Minibinder mutations against an Ignavibacteria sorting domain protein

The target is the secretion system C-terminal sorting domain-containing protein from unclassified Ignavibacteria.

Target sequence: MWIAAVLSVTTDVEDNINEIPSDYVLYQNYPNPFNPSTKIRYSIPQAAKVSIALYNVLGIKVASLVETEQPVGNYEIVLNGNNLASGVYFVRMNAGNYSVTKKIVLMK

Starting binder sequence: MKKEEKREIVRKELKKRMKESMEKRIKKYREKGNKDYDGFLAALIAQMQIIAQDIYITYFDDDDEEDEEFMKEVAEKLIDEFFEEIEKELQ

Folding the sequences together gives this model.
Amino acid sequence: MWIAAVLSVTTDVEDNINEIPSDYVLYQNYPNPFNPSTKIRYSIPQAAKVSIALYNVLGIKVASLVETEQPVGNYEIVLNGNNLASGVYFVRMNAGNYSVTKKIVLMK
Amino acid sequence: MKKEEKREIVRKELKKRMKESMEKRIKKYREKGNKDYDGFLAALIAQMQIIAQDIYITYFDDDDEEDEEFMKEVAEKLIDEFFEEIEKELQ
């Protein structure tokens, strides 16, 4: 993906206004299943301390992906699963009073 | 208790408790008008993880890599099955 494509999405004044998220959203990762990398996108409707972490099915935290204050916006991060066993994982996002969890599948 | 007998008990108990938790949560979600799907899923996943932890602690030594791997394998299969059911029921 090129910067020009991103700028074309954000250069329309109405699109920029409509791209300001109105809700916290954690999107399903893509690709899923993944091998060994996947993209995780999320939205923040107001500045918040954001925590995104990865857990296994037994509830053990296996990675911390985001742990910082973030302004309003739409975000994308890359999860690299090279050091993880194939299996089911959960991506959990906490921001303010909002908590969301998505199931993701690593298939090496 | 034999290893195979314990594993069969764990499979059955894990499935039973996760299914009951899922059914209860789906019922509450529908009673609330199918609102806040994200909150419903987060709560259900947290409960399934708690159930898995409780059964793991009840039946296995936490230092045994083989028992931990067994638990992860069984839980992963059940969770996949239940998520397919959730998508069918609520999607």

All structures and binding outcomes here are computed predictions, and none comes from an experiment.

1. The first candidate carries E76D, in helix 3 of the binder. E76 rests against target V57, G87 and V88 and hydrogen bonds to the V88 backbone. The result is a predicted loss, so the starting design remains the incumbent. D76 still touches V57 and V88 but gives up G87 and the hydrogen bond. Aspartate probably keeps the cost of placing a charge near nonpolar residues while lacking the geometry to make that bond.

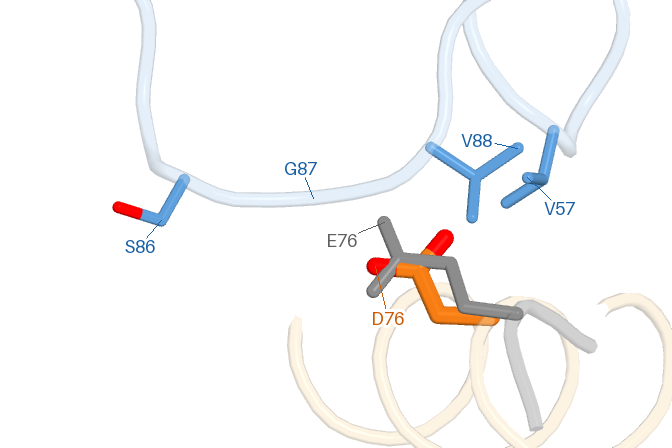
E76D beside target V57, G87 and V88, with the old side chain in gray, the new one in orange and the target's residues in blue. Each close-up shows one of several predicted models, with close polar atoms joined by dashes; only those that persist from model to model count as bonds in the text.

2. I79E replaces a helix 3 isoleucine that lies against target V57, F90 and K103. It brings a large predicted loss and is dropped. The binder can no longer be placed reliably on the target. Although glutamate could in principle pair with K103, burying its charge against valine and phenylalanine likely costs much more than that pairing would return.

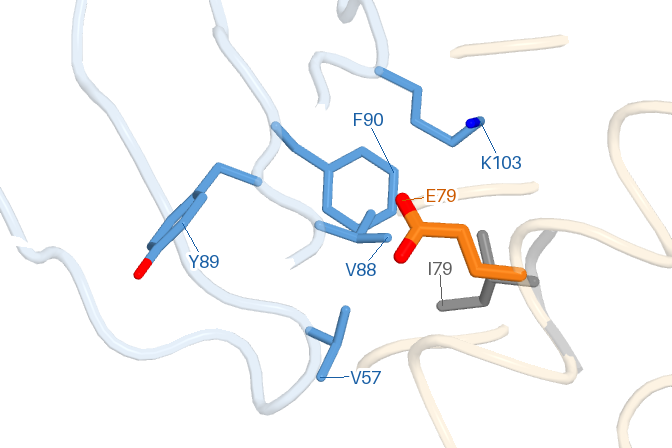
I79E overlaid on the incumbent's pose, near target V57, F90 and K103.

3. This candidate combines L41K, Q53S and E76L. In binder helix 2, L41 has no consistent target contact, while Q53 touches target L58 and hydrogen bonds to its backbone. Binder E76 supplies the bond to target V88. Together the mutations give a large predicted loss, and no dependable complex emerges. Removing two hydrogen-bonding side chains is a plausible cause, but the effect cannot be assigned to any one mutation.

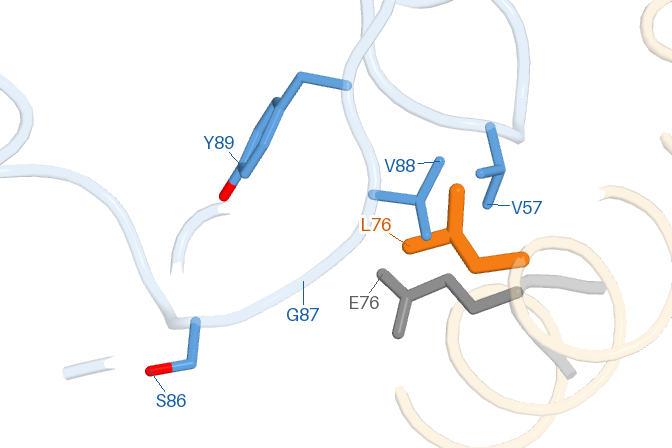
E76L superimposed on the incumbent's pose, with target V57, G87 and V88.

4. A52T, E68K and A75M come together. Binder A52 grazes target V57 and L58, binder E68 grazes target L58 and I60, and binder A75 sits directly against V57. The incumbent stays, as the predicted loss is large. The candidate's placement is uncertain. Enlarging both alanines may crowd the target loop that carries V57 and L58, though the charge reversal could also contribute.

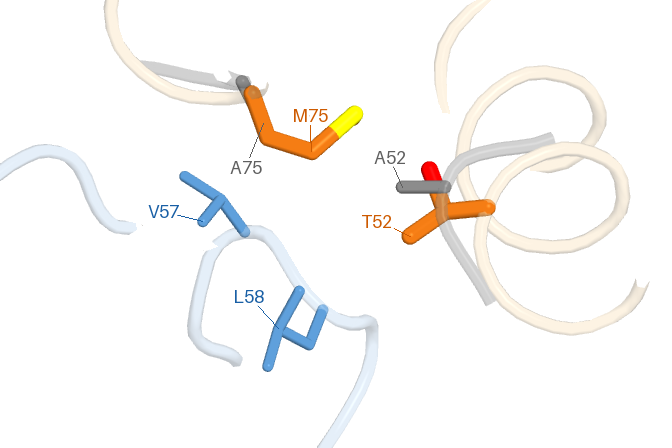
A75M and A52T next to target V57 and L58.

5. E76S puts a small, neutral side chain in place of the glutamate that contacts target V57, G87 and V88. A large predicted gain follows, and this candidate becomes the incumbent. S76 leaves V57 but keeps G87, V88 and the backbone hydrogen bond, while binder Q49 picks up contact with V57. Given the aspartate result, shortening alone is an unlikely explanation. The hydroxyl probably satisfies the backbone without burying a charge.

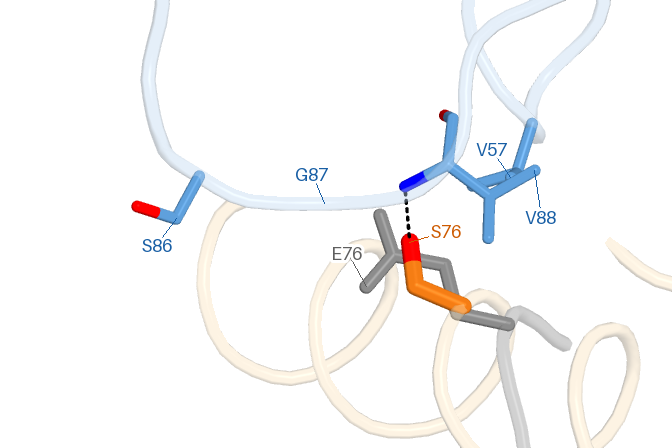
E76S with target V57, S86, G87 and V88.

6. Q49M changes a helix 2 glutamine that hydrogen bonds to the backbone of target N56 and lies against target V57, G59 and F90. The candidate shows a large predicted loss and is set aside. M49 retains the packing but loses the hydrogen bond, and elsewhere binder D38 parts from target V100. In this version of the binder, the glutamine amide may help hold helix 2 in position.

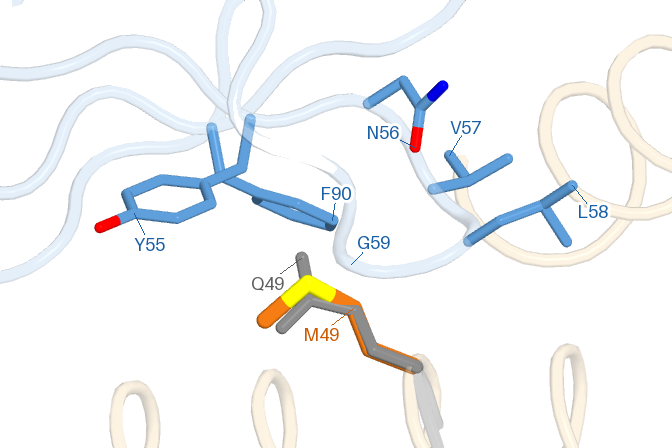
Q49M among target N56, V57, G59 and F90.

7. A52E introduces a longer, charged side chain where the binder's alanine only brushes target V57 and L58. The outcome is a large predicted loss, and alanine stays. With no trustworthy bound arrangement to inspect, a reasonable guess is that the light contact reflects a narrow, nonpolar gap that cannot accommodate glutamate.

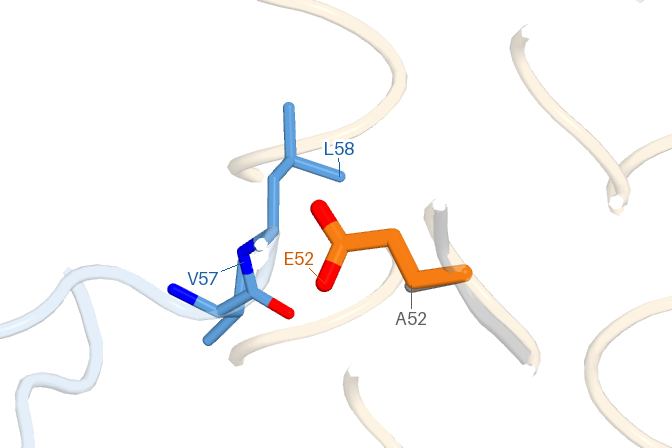
A52E overlaid on the incumbent's pose, beside target V57 and L58.

8. D80Q neutralizes the helix 3 aspartate that forms a salt bridge with target K103. Relative to the incumbent, this is a large predicted loss. Q80 makes no lasting contact with the target, which suggests that the negative charge is what engages the lysine and that a polar amide cannot stand in for it.

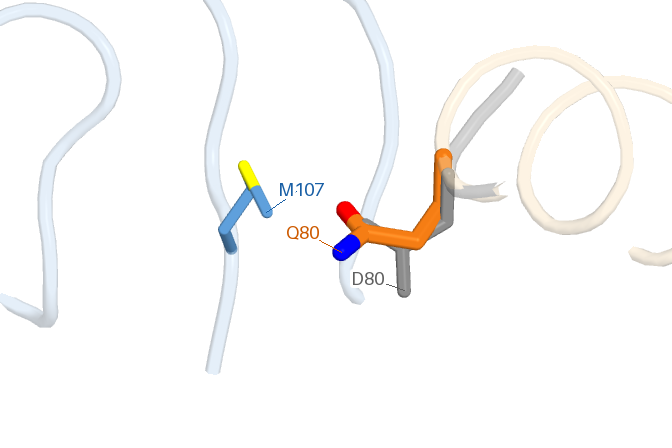
D80Q with target M107, the earlier binder laid onto the candidate's pose.

9. F83W enlarges a helix 3 aromatic residue that leans on target K103. Predicted binding is essentially unchanged, so the incumbent keeps phenylalanine. W83 touches the same lysine. Either ring seems able to cover its aliphatic portion, and the extra surface of tryptophan finds no new partner.

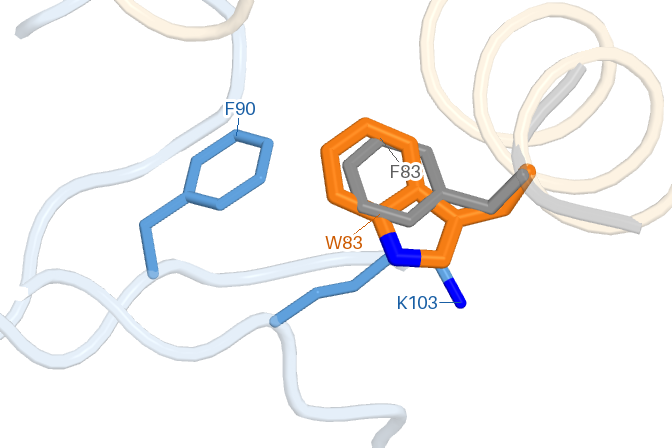
F83W near target F90 and K103.

10. I45V, A46D and Q53R all fall in binder helix 2. I45 contacts target F90 and T101, A46 has no regular partner, and Q53 now only skims target L58. The combination yields a predicted gain, and all three mutations pass into the new incumbent. V45 keeps the isoleucine's contacts, D46 forms a salt bridge with target R92, and R53 lightly touches target L58 and I60. The new charge pair is an attractive explanation, but no candidate tests it alone.

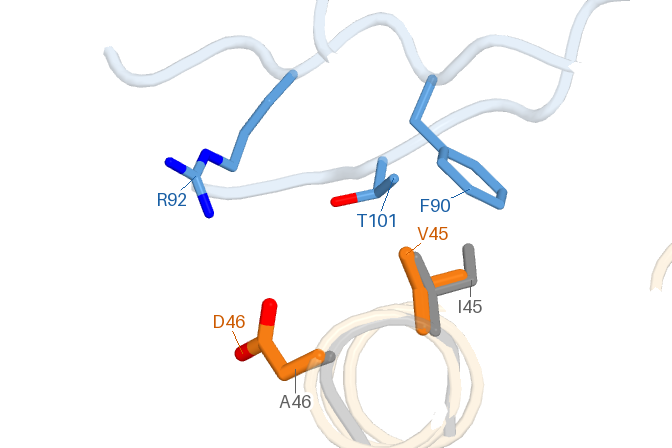
I45V and A46D with target F90, R92 and T101.

11. Q49M is now applied to the updated incumbent, where Q49 still bonds to the target N56 backbone and touches V57, G59 and F90. The prediction comes out about level, and glutamine is retained. As in candidate 6, methionine preserves the packing without the hydrogen bond. The three intervening mutations may steady helix 2 enough to make that bond dispensable, so the cost of a mutation can depend on the rest of the design.

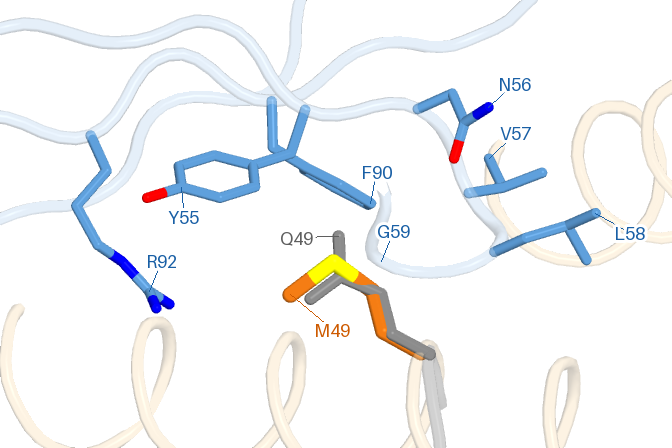
Q49M with target N56, V57, G59, F90 and R92.

12. The next mutations are Q49I, A52E and D80W. They replace, respectively, the glutamine bonded to target N56, the alanine close to target V57 and L58, and the aspartate paired with target K103. A large predicted loss rules the candidate out. It has no well-defined position on the target. A52E and D80Q were each costly alone in an earlier incumbent, so positions 52 and 80 are both suspects, and the effect of Q49I is unresolved.

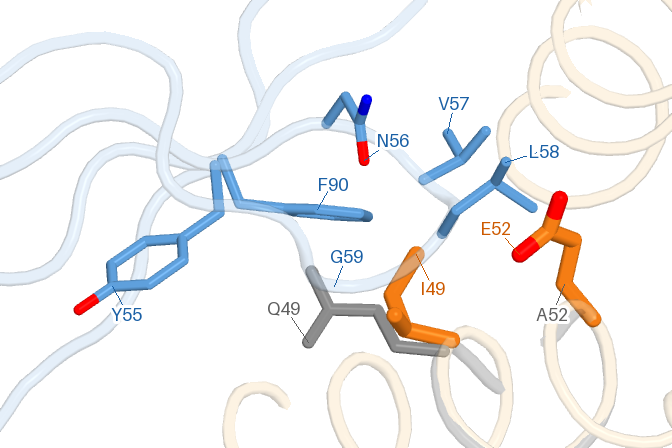
Q49I and A52E superimposed on the incumbent's pose, near target N56, V57, L58 and F90.

13. Q49D, E69Y and F83I are made together. Binder Q49 lies against the target loop around V57 and against F90, binder E69 just reaches target A85, and binder F83 rests on target K103. The predicted loss is large, and none is kept. The modelled complex is too uncertain to show why. A charge in the nonpolar surroundings of position 49 and the missing ring at 83 are possible causes, and the tyrosine cannot be excluded.

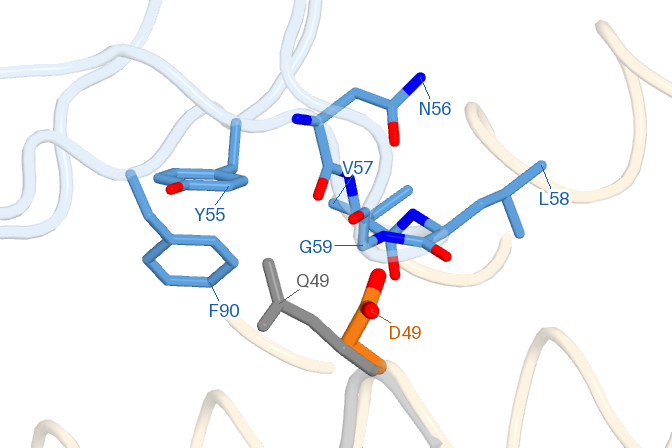
Q49D overlaid on the incumbent's pose, among target N56, V57, G59 and F90.

14. A52W places a bulky aromatic group at the binder alanine that lies at the edge of contact with target V57 and L58. This produces a large predicted loss, with no reliable docking. Since both charged glutamate and largely nonpolar tryptophan fare badly here, lack of room is the simplest shared explanation.

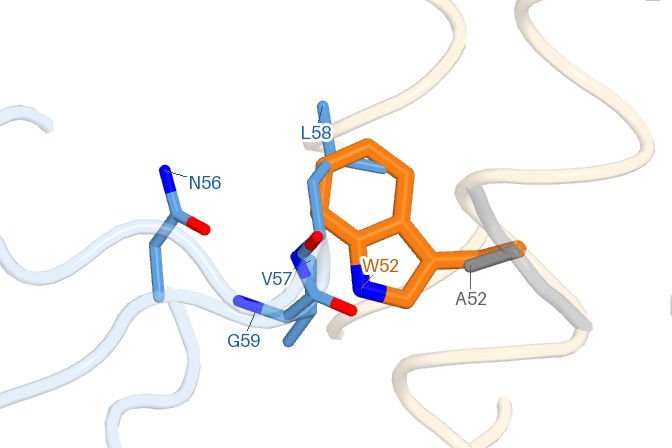
A52W laid onto the incumbent's pose, beside target N56, V57, L58 and G59.

15. A42N adds an amide in helix 2, where alanine makes only glancing contact with target T101. The candidate takes over as incumbent with a predicted gain. N42 hydrogen bonds to the backbone of target S99 and T101 and also to the T101 side chain. Asparagine can both donate and accept hydrogen bonds, which likely suits the available polar groups along this strand.

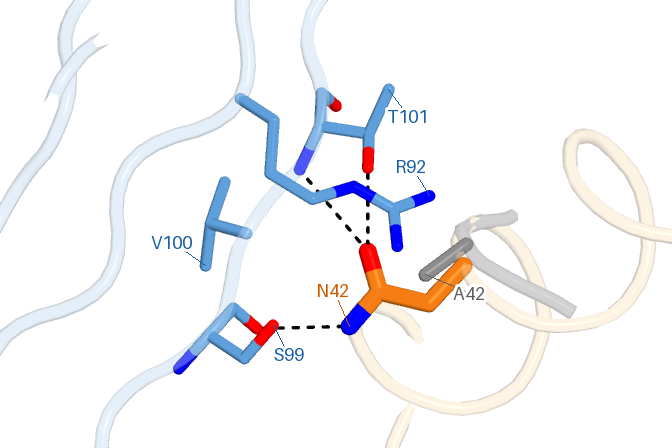
A42N with target R92, S99, V100 and T101.

16. S21A alters a serine in binder helix 1 that has no persistent contact with the target. There is no appreciable predicted change, and the mutation is not carried forward. A21 likewise finds no partner, as expected for a position away from the interface.

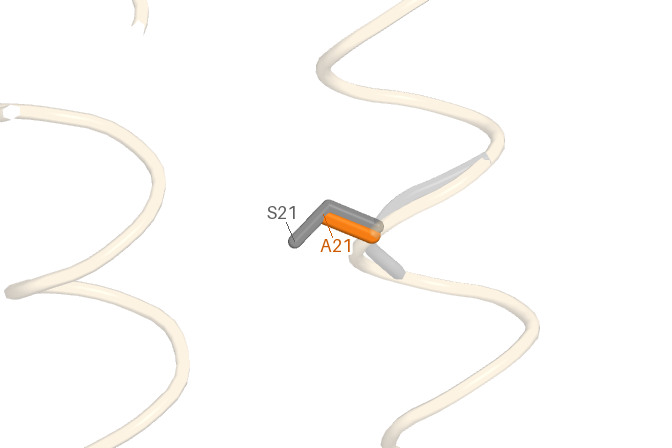
S21A, with no target residue near enough to be drawn.

17. R53I swaps the binder arginine that brushes target L58 and I60 for a branched hydrophobic residue. The prediction is a large loss, so arginine stays. No bound position is assigned with confidence, and the arginine's faint contacts do not explain so big an effect. Position 53 may prefer a flexible polar side chain, a description that also covers the original glutamine.

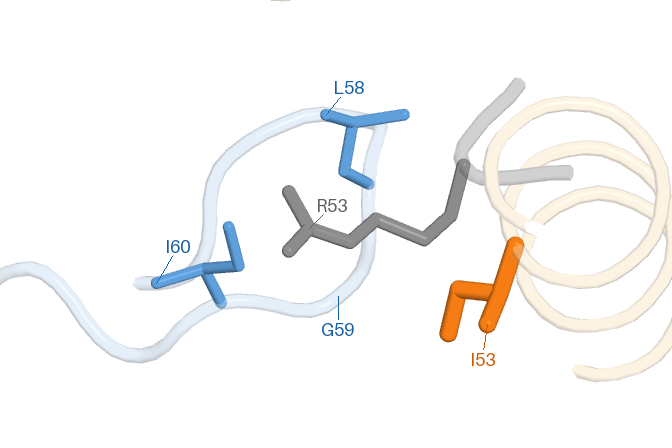
R53I beside target L58, G59 and I60.

18. F83R replaces the binder phenylalanine, which in the incumbent touches both target F90 and K103. It is discarded after a large predicted loss. The binding geometry becomes uncertain. Arginine probably sacrifices aromatic packing while bringing a positive charge next to the lysine, a reading consistent with the tolerance for tryptophan.

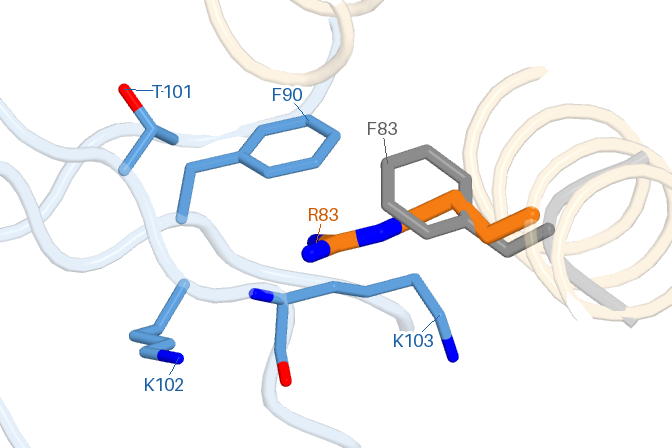
F83R overlaid on the incumbent's pose, near target F90, T101 and K103.

19. D38N, Q49M and F83W are combined. Binder D38 touches target V100, binder Q49 bonds to target N56 and contacts V57, G59 and F90, and binder F83 meets target F90 and K103. Predicted binding holds about steady, leaving the incumbent in place. All three new residues keep the packing, although M49 lacks the bond to N56. Binder N42 gains a backbone hydrogen bond involving target R92 and another hydrogen bond to target S99. The mutations may each be neutral, or their effects may cancel.

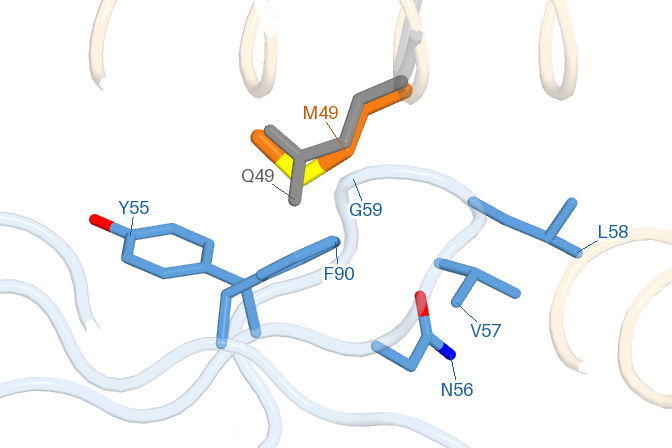
Q49M surrounded by target Y55, N56, V57, G59 and F90.

The best design is candidate 15, which carries A42N, I45V, A46D, Q53R and E76S. It shows a large predicted gain over the starting binder, and its interface is modelled with confidence.

Final binder sequence: MKKEEKREIVRKELKKRMKESMEKRIKKYREKGNKDYDGFLNALVDQMQIIARDIYITYFDDDDEEDEEFMKEVASKLIDEFFEEIEKELQ

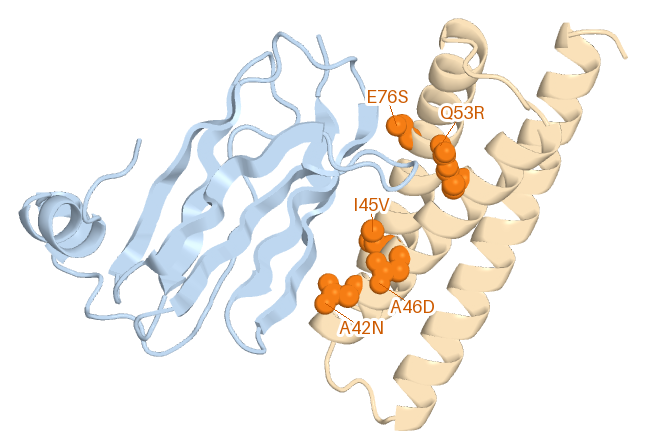
The whole final complex, with the target in pale blue, the binder in pale orange and the side chains that differ from the start as orange spheres.

The predictions favor a binder whose helices 2 and 3 cover the nonpolar surface around target V57, L58 and F90. Binder V45 and I79 supply aliphatic packing against F90, while binder K72, A75 and I79 surround V57. Binder position 83 suits an aromatic ring, either phenylalanine or tryptophan, against target F90 and K103. Farther along, binder D38 rests on target V100.

Around that surface, the predictions favor neutral polar side chains that bond to the target backbone: serine at binder position 76 for V88, asparagine at 42 for S99 and T101, and glutamine at 49 for N56. Methionine matches that glutamine only in designs that already carry I45V, A46D and Q53R. Aspartates at binder positions 80 and 46 pair with target K103 and R92, with the more direct evidence for D80.

The mutations to avoid, on these predictions, are those that enlarge binder A52, put a charge at 79 or 83, neutralize D80, or place aspartate at 76 or isoleucine at 53. Light contact alone is a poor guide to where a side chain can grow: position 42 gains from an amide facing a target strand, whereas position 52, beside the target's nonpolar loop, does best as alanine.